The target is the flagellar secretion chaperone FliS from Endozoicomonas.

Target sequence: MANSAAVNAYSKVQGGIAAEVATPQKLVQLLFSALMKDLHQARGFMERKQRREKAQCIDKALDILITLNSSIDMQAGGEISANLRALYQYCMQGLIQSNAQDDTNKLEEVIGLMGEIKSAWDAISDGSEVTDEKS

Starting binder sequence: SRERFVRQMRRLKRIFRRHFSDPDKLRLADILLDIAEDEDVDATDGTIFNAWGTLFALANPKLAPIAAYYVAKALDDPDAPEEFADALEAFLEQ

This is the structural model for those sequences.
């Protein structure tokens, strides 16, 4: 049964019906969404002095940043990727500092920087119409 | 059901860890399961499942046709994630 299902799925794709997978744009969008959620939760826990929960959220955010950094070729190529890598590494260092020192200003800085990158990515991936048309 | 979906995402992670060793992709698999288990992330089950299909196709390009079929099927068949896991085991354990 499982072998038949795999063979059948392969045959259907070869027959010309295919859905889009390996879509880096959507995968990266999902990662940015999860990252922003973790950062906002970390800010809330930091404001409420819930250090364990804050650290857990920052650890999750760091895992996502590491993944974004290692997959930059899905996001950008060439010399642009060096600048993006430096930004991700800066934000990872900022989160480490924010977590260790309960530095709310550093956390807000990271939230702002990653929010700008997410907005740019969403605009590219959605083919956004209003803001990009107006520059 | 939400719990059934999450159970299948856990199964996908187990299959992935069993057959793939790239640390960057293993970390991504961990993140995708965390996202599936976290009701606060703004993502649909379909978006999460598509991300799993993408991860398997990136790890082994021969899986891309299989992933594409089940991701398309999932648009209107809630059994598609379980069937994808079945197909993955059949393919990868050969």
């Amino acid at each position: 049964m499982a072998n038949s299902a795999a063979v059948n799925a392969y045959s259907k794709v070869q027959g010309g019906i295919a859905a889009e997978v390996a879509t880096p744009q959507k995968l990266v969008q999902l990662l940015f969404s999860a990252l922003m959620k973790d950062l906002h939760q970390a800010r809330g826990f930091m404001e409420r002095k819930q250090r364990r929960e804050k650290a857990q959220c920052i650890d999750k955010a760091l895992d996502i940043l590491i993944t974004l950094n290692s997959s930059i070729d899905m996001q950008a190529g060439g010399e642009i990727s060096a600048n993006l890598r430096a930004l991700y590494q800066y934000c990872m260092q900022g989160l480490i500092q924010s977590n260790a020192q309960d530095d709310t200003n550093k956390l807000e800085e990271v939230i702002g920087l990653m929010g700008e990158i997410k907005s740019a990515w969403d605009a590219i991936s959605d083919g956004s119409e209003v803001t990009d048309e107006k520059s | 059901s939400r719990e059934r979906f999450v159970r299948q995402m856990r199964r996908l992670k187990r299959i992935f860890r069993r057959h793939f060793s790239d640390p960057d992709k293993l970390r991504l698999a961990d993140i995708l399961l965390d996202i599936a288990e976290d009701e606060d992330v703004d993502a649909t089950d379909g978006t999460i499942f598509n991300a799993w299909g993408t991860l398997f196709a990136l790890a082994n390009p021969k899986l891309a046709p299989i992933a594409a079929y089940y991701v398309a099927k999932a648009l209107d068949d809630p059994d598609a994630p379980e069937e994808f896991a079945d197909a993955l085991e059949a393919f990868l354990e050969q």

Every structure and binding outcome here is a computer prediction, and none comes from an experiment.

Q: How does the starting binder, our first template, fare with aspartate 38 to isoleucine, alanine 43 to arginine and alanine 87 to asparagine?

A: The mutant ranks far lower, and the model cannot place it reliably. In the template, binder loop residue Asp38 forms a salt bridge with target Lys37, which isoleucine cannot make. Binder Ala43 grazes target Leu30, and Ala87 in helix 5 rests against target Ala6. Losing the charge pair may matter, but so may either larger, polar replacement for alanine.

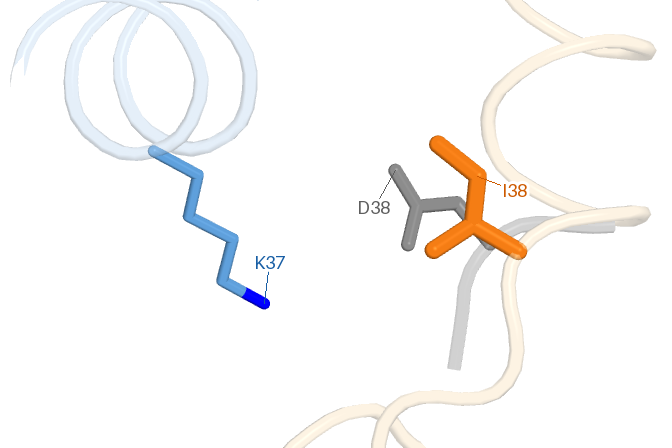
Aspartate 38 to isoleucine near target Lys37, with the old side chain gray, the new one orange and target residues blue, as in all close-ups. Here and below, any dashes link polar atoms that lie close in one sampled model; the text goes by what most predictions agree on, which may be fewer bonds.

Q: What comes of aspartate 40 to alanine, proline 65 to serine and alanine 68 to leucine?

A: This mutant scores far below the template, with no dependable bound position. Binder loop residue Asp40 originally lies against target Lys37 and hydrogen-bonds to Gln41, a bond beyond an alanine side chain. In binder helix 4, Pro65 and Ala68 meet target Val13 and Val21. Lost hydrogen bonding or altered packing could be responsible.

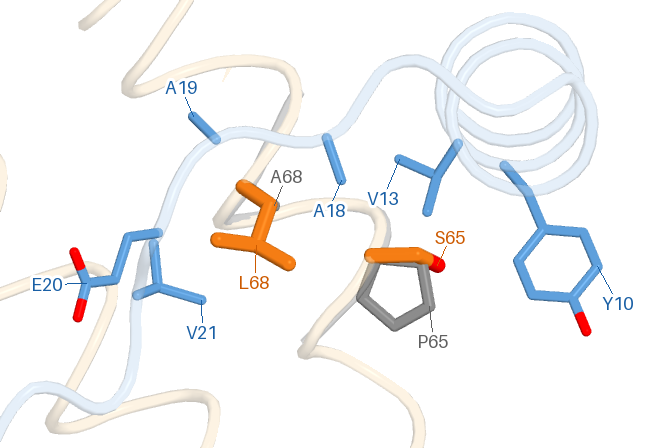
Alanine 68 to leucine and proline 65 to serine, laid onto the template's pose near target Val13, Ala18 and Val21.

Q: What about aspartate 40 to threonine, isoleucine 66 to leucine and alanine 87 to isoleucine?

A: It ranks lower. Binder Thr40 only brushes target Lys37 and Gln41, without the hydrogen bond, and Ile87 gives up the contact with target Ala6. Binder Leu66 sits more firmly against target Ala9, Tyr69 reaches target Val13, and Thr54 bonds to the backbone of target Thr23. These gains apparently do not cover the losses.

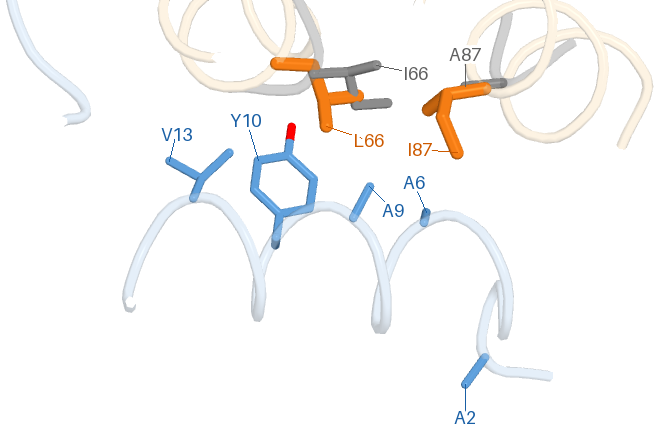
Isoleucine 66 to leucine and alanine 87 to isoleucine near target Ala6, Ala9 and Val13.

Q: How do aspartate 40 to methionine, alanine 68 to leucine and alanine 72 to serine compare?

A: Together they score below the template. Binder Leu68 adds target Val13 to its Val21 contact, and Ser72 just reaches target Ile17. Binder Met40, however, loses the bond to target Gln41 and skims Lys37. Each replacement of Asp40 has accompanied a drop, suggesting that its carboxylate is useful, though other swaps always came along.

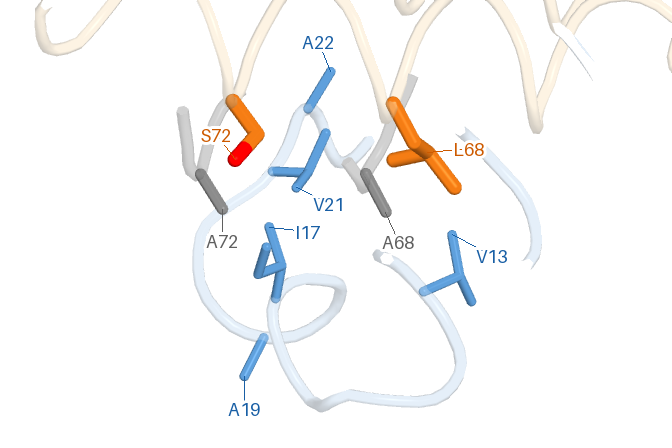
Alanine 68 to leucine and alanine 72 to serine near target Val13, Ile17 and Val21.

Q: Where do aspartate 38 to asparagine, alanine 51 to serine and alanine 67 to proline leave the binder?

A: They leave it ranking lower. Neutral Asn38 on the binder loses the salt bridge to target Lys37 and only grazes Lys60, while binder Asp40 loses its bond to target Gln41. In helix 3, Ser51 brushes target Leu27 and Leu30 as alanine did. Binder Pro67 makes no lasting contact, but proline could strain helix 4.

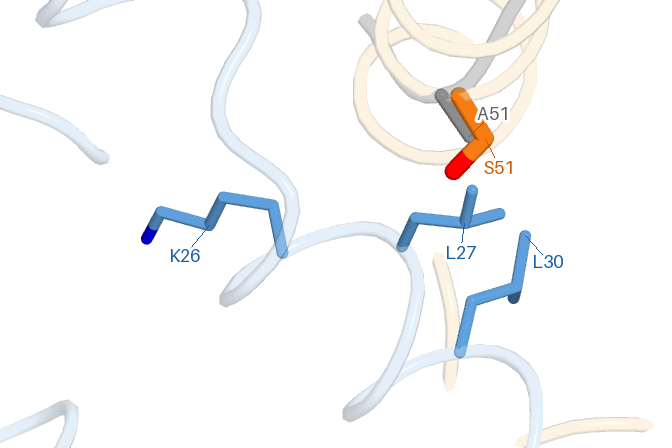
Alanine 51 to serine near target Lys26, Leu27 and Leu30.

Q: What does asparagine 50 to phenylalanine do on its own?

A: The mutant ranks higher and becomes the template. In binder helix 3, Asn50 hardly reached target Thr23, whereas Phe50 lies against target Glu20, Val21 and Lys26. The ring probably suits the valine and the carbon stretches of the charged side chains. The binder also shifts: Asp24 hydrogen-bonds to target Ser70, Arg27 meets Thr67, and Leu32 meets Leu27, while binder Tyr69 leaves target Lys12. The benefit may come partly from this repositioning.

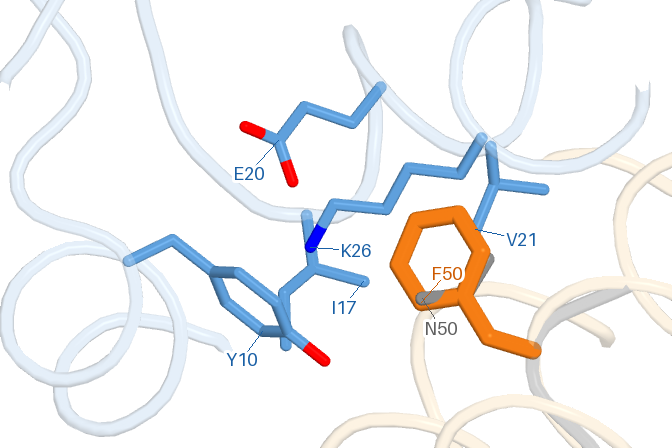
Asparagine 50 to phenylalanine near target Glu20, Val21 and Lys26, with the old binder laid onto the new pose.

Q: How does isoleucine 35 to leucine turn out?

A: It scores far below the template. This helix 2 position touches target Leu30 and Ala34 with either side chain, and binder Ile31 gains target Leu31. In the following loop, though, binder Asp40 loses its packing against target Lys37, and Val41 leaves Ala34. Leucine's different branching may displace the loop, although the contacts only partly explain so large a fall.

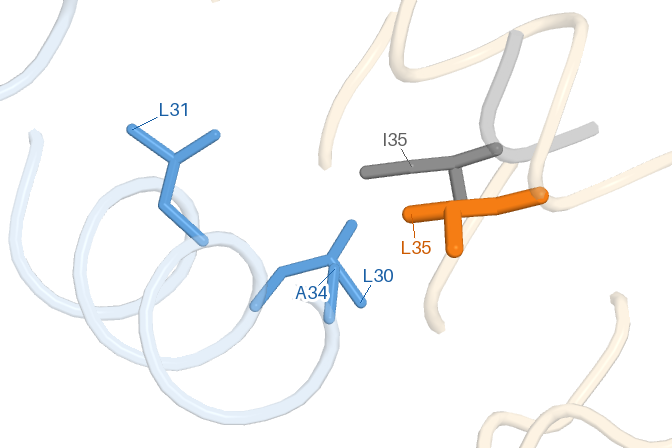
Isoleucine 35 to leucine near target Leu30, Leu31 and Ala34.

Q: What follows from leucine 32 to lysine, aspartate 38 to alanine and tyrosine 69 to glutamate?

A: The mutant ranks far lower, and its placement is uncertain. Lysine puts a charge where binder Leu32 met hydrophobic target Leu27, and binder Ala38 cannot pair with target Lys37. Either is a plausible cost. Binder Tyr69 has no consistent contact to lose in this template.

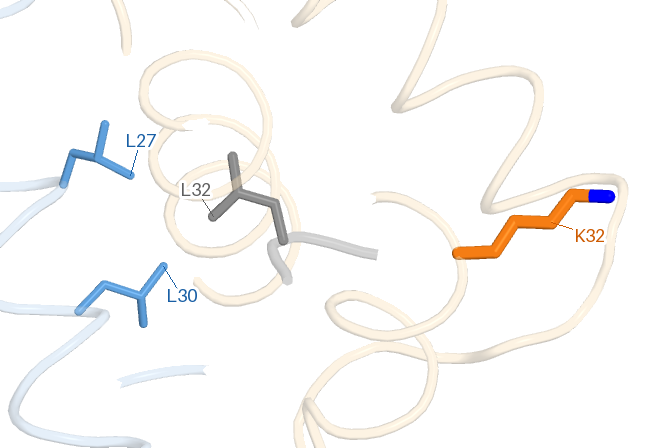
Leucine 32 to lysine, laid onto the template's pose near target Leu27 and Leu30.

Q: And aspartate 24 to histidine alone?

A: That ranks lower. In binder helix 2, Asp24 hydrogen-bonds to target Ser70, while His24 merely rests against it. The lost bond, the lost negative charge or the ring's shape could explain the drop.

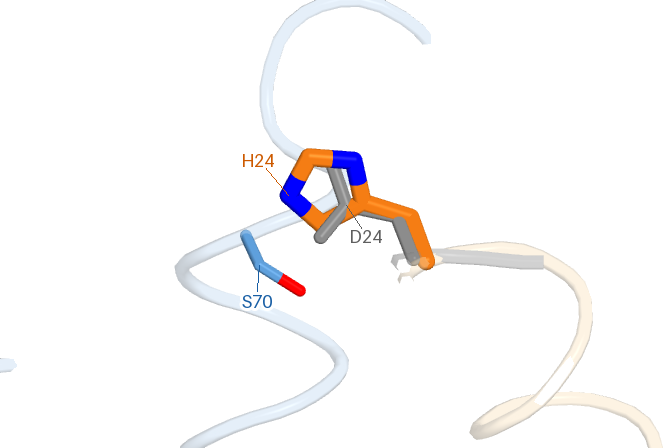
Aspartate 24 to histidine beside target Ser70.

Q: What happens with aspartate 24 to glutamate, threonine 44 to serine and tyrosine 69 to lysine?

A: This mutant scores above the template and replaces it, carrying all three swaps forward. Binder Glu24 touches target Ser70 without the hydrogen bond, so that bond is evidently dispensable. Unlike histidine, glutamate keeps the negative charge, which may matter. Binder positions 44 and 69 make no lasting contact before or after, and the contacts do not explain the gain.

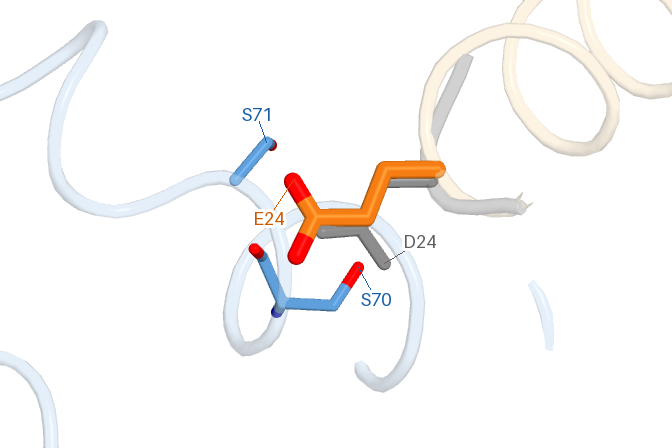
Aspartate 24 to glutamate near target Ser70 and Ser71.

Q: How do arginine 27 to lysine, leucine 28 to asparagine and alanine 68 to leucine fare?

A: They score far below the template, yielding no trustworthy pose. Binder Leu28 had nestled against target Leu31, Thr67 and Met74, a largely nonpolar patch that probably suits asparagine poorly. Binder Arg27 had lain along target Ile66 and Thr67, and Ala68 against Ile17 and Ala18, where leucine may be too bulky. No single swap can be blamed.

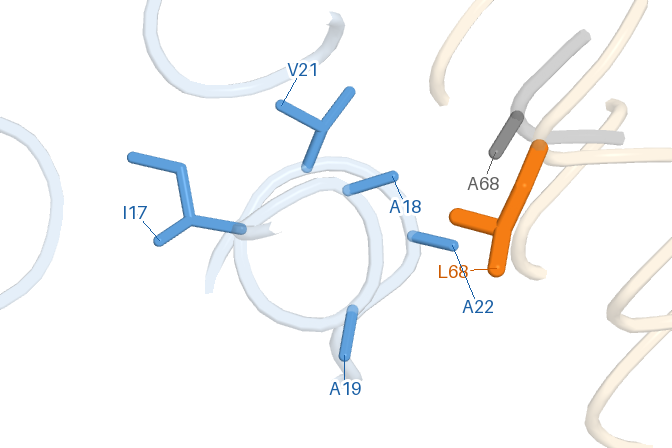
Alanine 68 to leucine near target Ile17, Ala18 and Val21.

Q: What is the effect of aspartate 42 to arginine, threonine 47 to glutamate and leucine 75 to glutamate?

A: The mutant ranks higher, and all three swaps enter the template. Binder loop position 42 stays clear of the target, Glu47 grazes target Leu30 as threonine did, and Glu75 drops leucine's faint contact with target Ile17. No new contact accounts for the result. Charged residues might simply suit these peripheral positions.

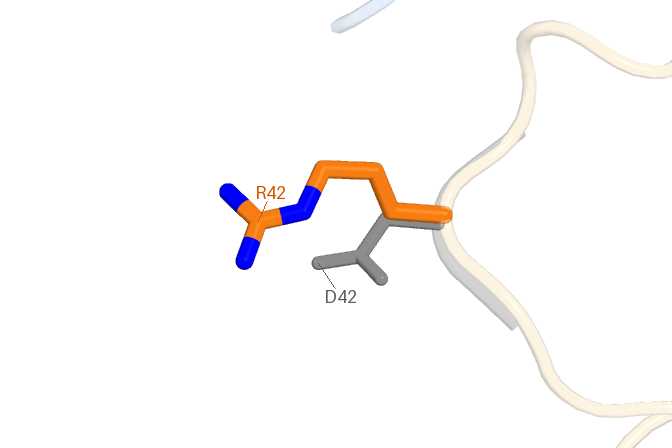
Aspartate 42 to arginine, with no target residue close enough to draw.

Q: How does isoleucine 35 to methionine compare?

A: It ranks about level, so the template keeps isoleucine. Binder Met35 still meets target Leu30 and Ala34. Binder Leu28 trades target Leu31 for Leu27, Arg27 gains target Ile66, and Leu32 leaves target Leu27. Binder Asp38 loses its salt bridge to target Lys37, so that pair is not essential here. Flexible methionine may adapt to this site better than leucine does.

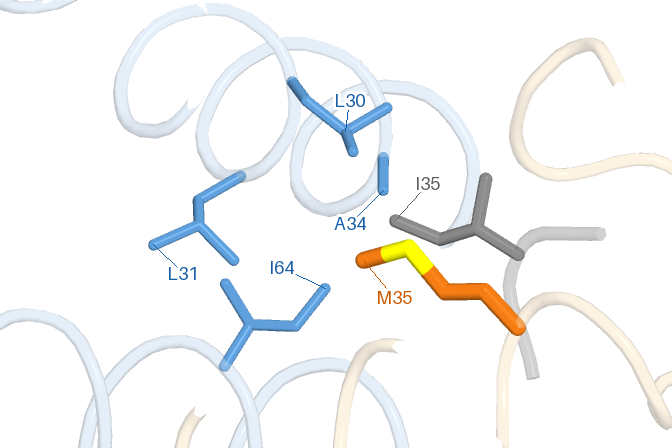
Isoleucine 35 to methionine near target Leu30, Leu31 and Ala34.

Q: What about glutamate 24 to tyrosine, arginine 27 to threonine and valine 71 to phenylalanine?

A: This combination ranks far lower. Binder Tyr24 touches target Ser70, whereas glutamate in the current template touches Ser71. Short Thr27 loses arginine's hydrogen bond to target Ser70 and only skims Asp63 and Thr67. In helix 4, Phe71 loses valine's contact with target Ile17. The binder shifts, with Val41 leaving target Ala34 and Ala51 leaving Leu27, suggesting a poorer fit across the interface.

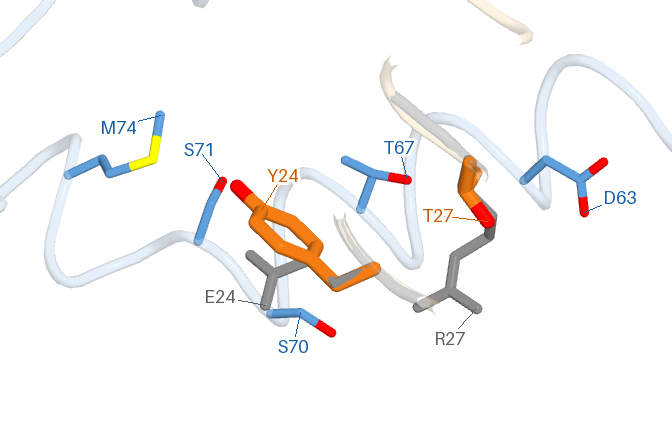
Glutamate 24 to tyrosine and arginine 27 to threonine near target Asp63, Thr67 and Ser70, with the old binder laid onto the new pose.

Q: What results from isoleucine 31 to serine, phenylalanine 50 to tyrosine and alanine 51 to asparagine?

A: The mutant scores far below the template. Binder Ser31 hydrogen-bonds to target Thr67 but gives up isoleucine's packing against Ile64 and Thr67. Binder Tyr50 keeps only target Lys26, while Asn51 bonds to the backbone of target Leu27 and touches Leu30. The pose moves, and binder Asp40 and Thr54 lose their bonds to target Gln41 and the Val21 backbone. The new polar contacts seem a poor exchange for hydrophobic fit.

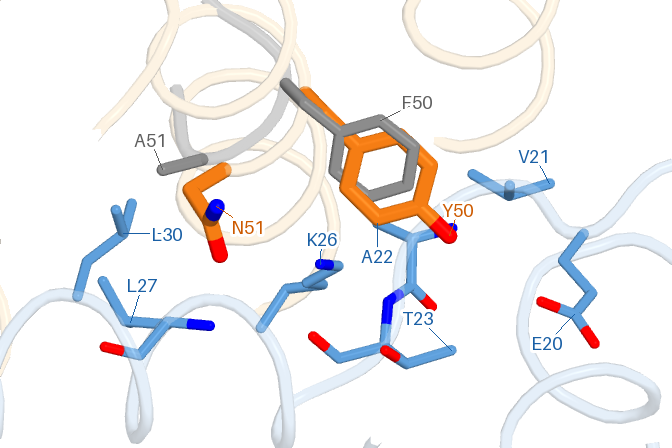
Phenylalanine 50 to tyrosine and alanine 51 to asparagine near target Val21, Lys26, Leu27 and Leu30.

Q: How do arginine 27 to lysine, glutamate 47 to alanine and alanine 68 to leucine turn out?

A: They rank far lower. Binder Lys27 exchanges the bond to target Ser70 for a salt bridge with Asp63, and Ala47 no longer brushes target Leu30. Binder Leu68 still meets target Ile17 and Ala18, but binder Thr54 loses its packing against target Val21, and Val71 leaves Ile17. Leucine may wedge these surfaces apart. Every mutant containing it falls, though it is never tested alone.

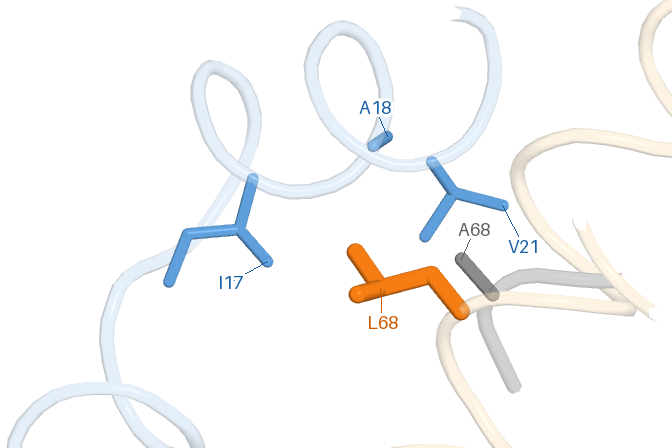
Alanine 68 to leucine near target Ile17, Ala18 and Val21.

Q: Which design is best overall?

A: It is the template carrying Glu24, Arg42, Ser44, Glu47, Phe50, Lys69 and Glu75. It ranks far higher than the starting binder, and its interface is predicted with confidence.

Final binder sequence: SRERFVRQMRRLKRIFRRHFSDPEKLRLADILLDIAEDEDVRASDGEIFFAWGTLFALANPKLAPIAAKYVAKAEDDPDAPEEFADALEAFLEQ

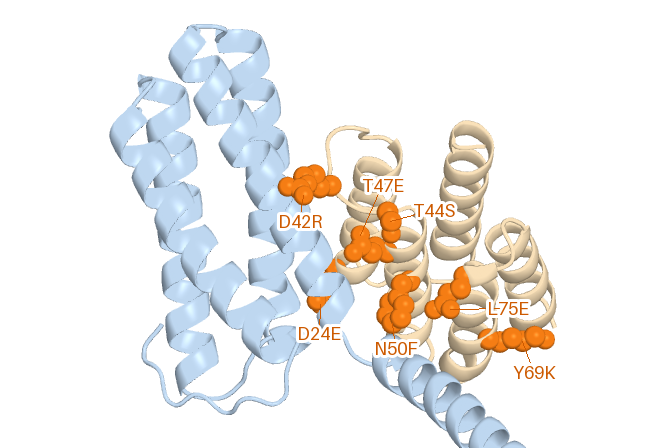
The whole final complex, with the target pale blue, the binder pale orange and side chains that differ from the start as orange spheres.

Q: What does this target want from a binder?

A: The predictions favor a hydrophobic center. Binder Leu28, Ile31, Leu32, Ile35 and Val41 cover target Leu27, Leu30, Leu31, Ala34, Ile64 and Thr67. Shape counts at position 35, where methionine is tolerated but leucine scores far lower. Phenylalanine at binder position 50, against target Glu20, Val21 and Lys26, is the only gain traced to a single swap. Nearby, compact binder residues Ala51, Thr54, Ala67, Ala68 and Val71 fit against target Ile17, Ala18, Val21 and Leu27.

At the edges, the predictions favor an acidic binder residue at 24, Arg27 by target Ser70, Asp38 by target Lys37 and Lys60, and Asp40 by target Gln41. They disfavor rings at binder position 24, extra bulk at 68 and 71, and polar replacements in the hydrophobic center, even ones that add hydrogen bonds. Most of these preferences come from combined swaps and remain inferences.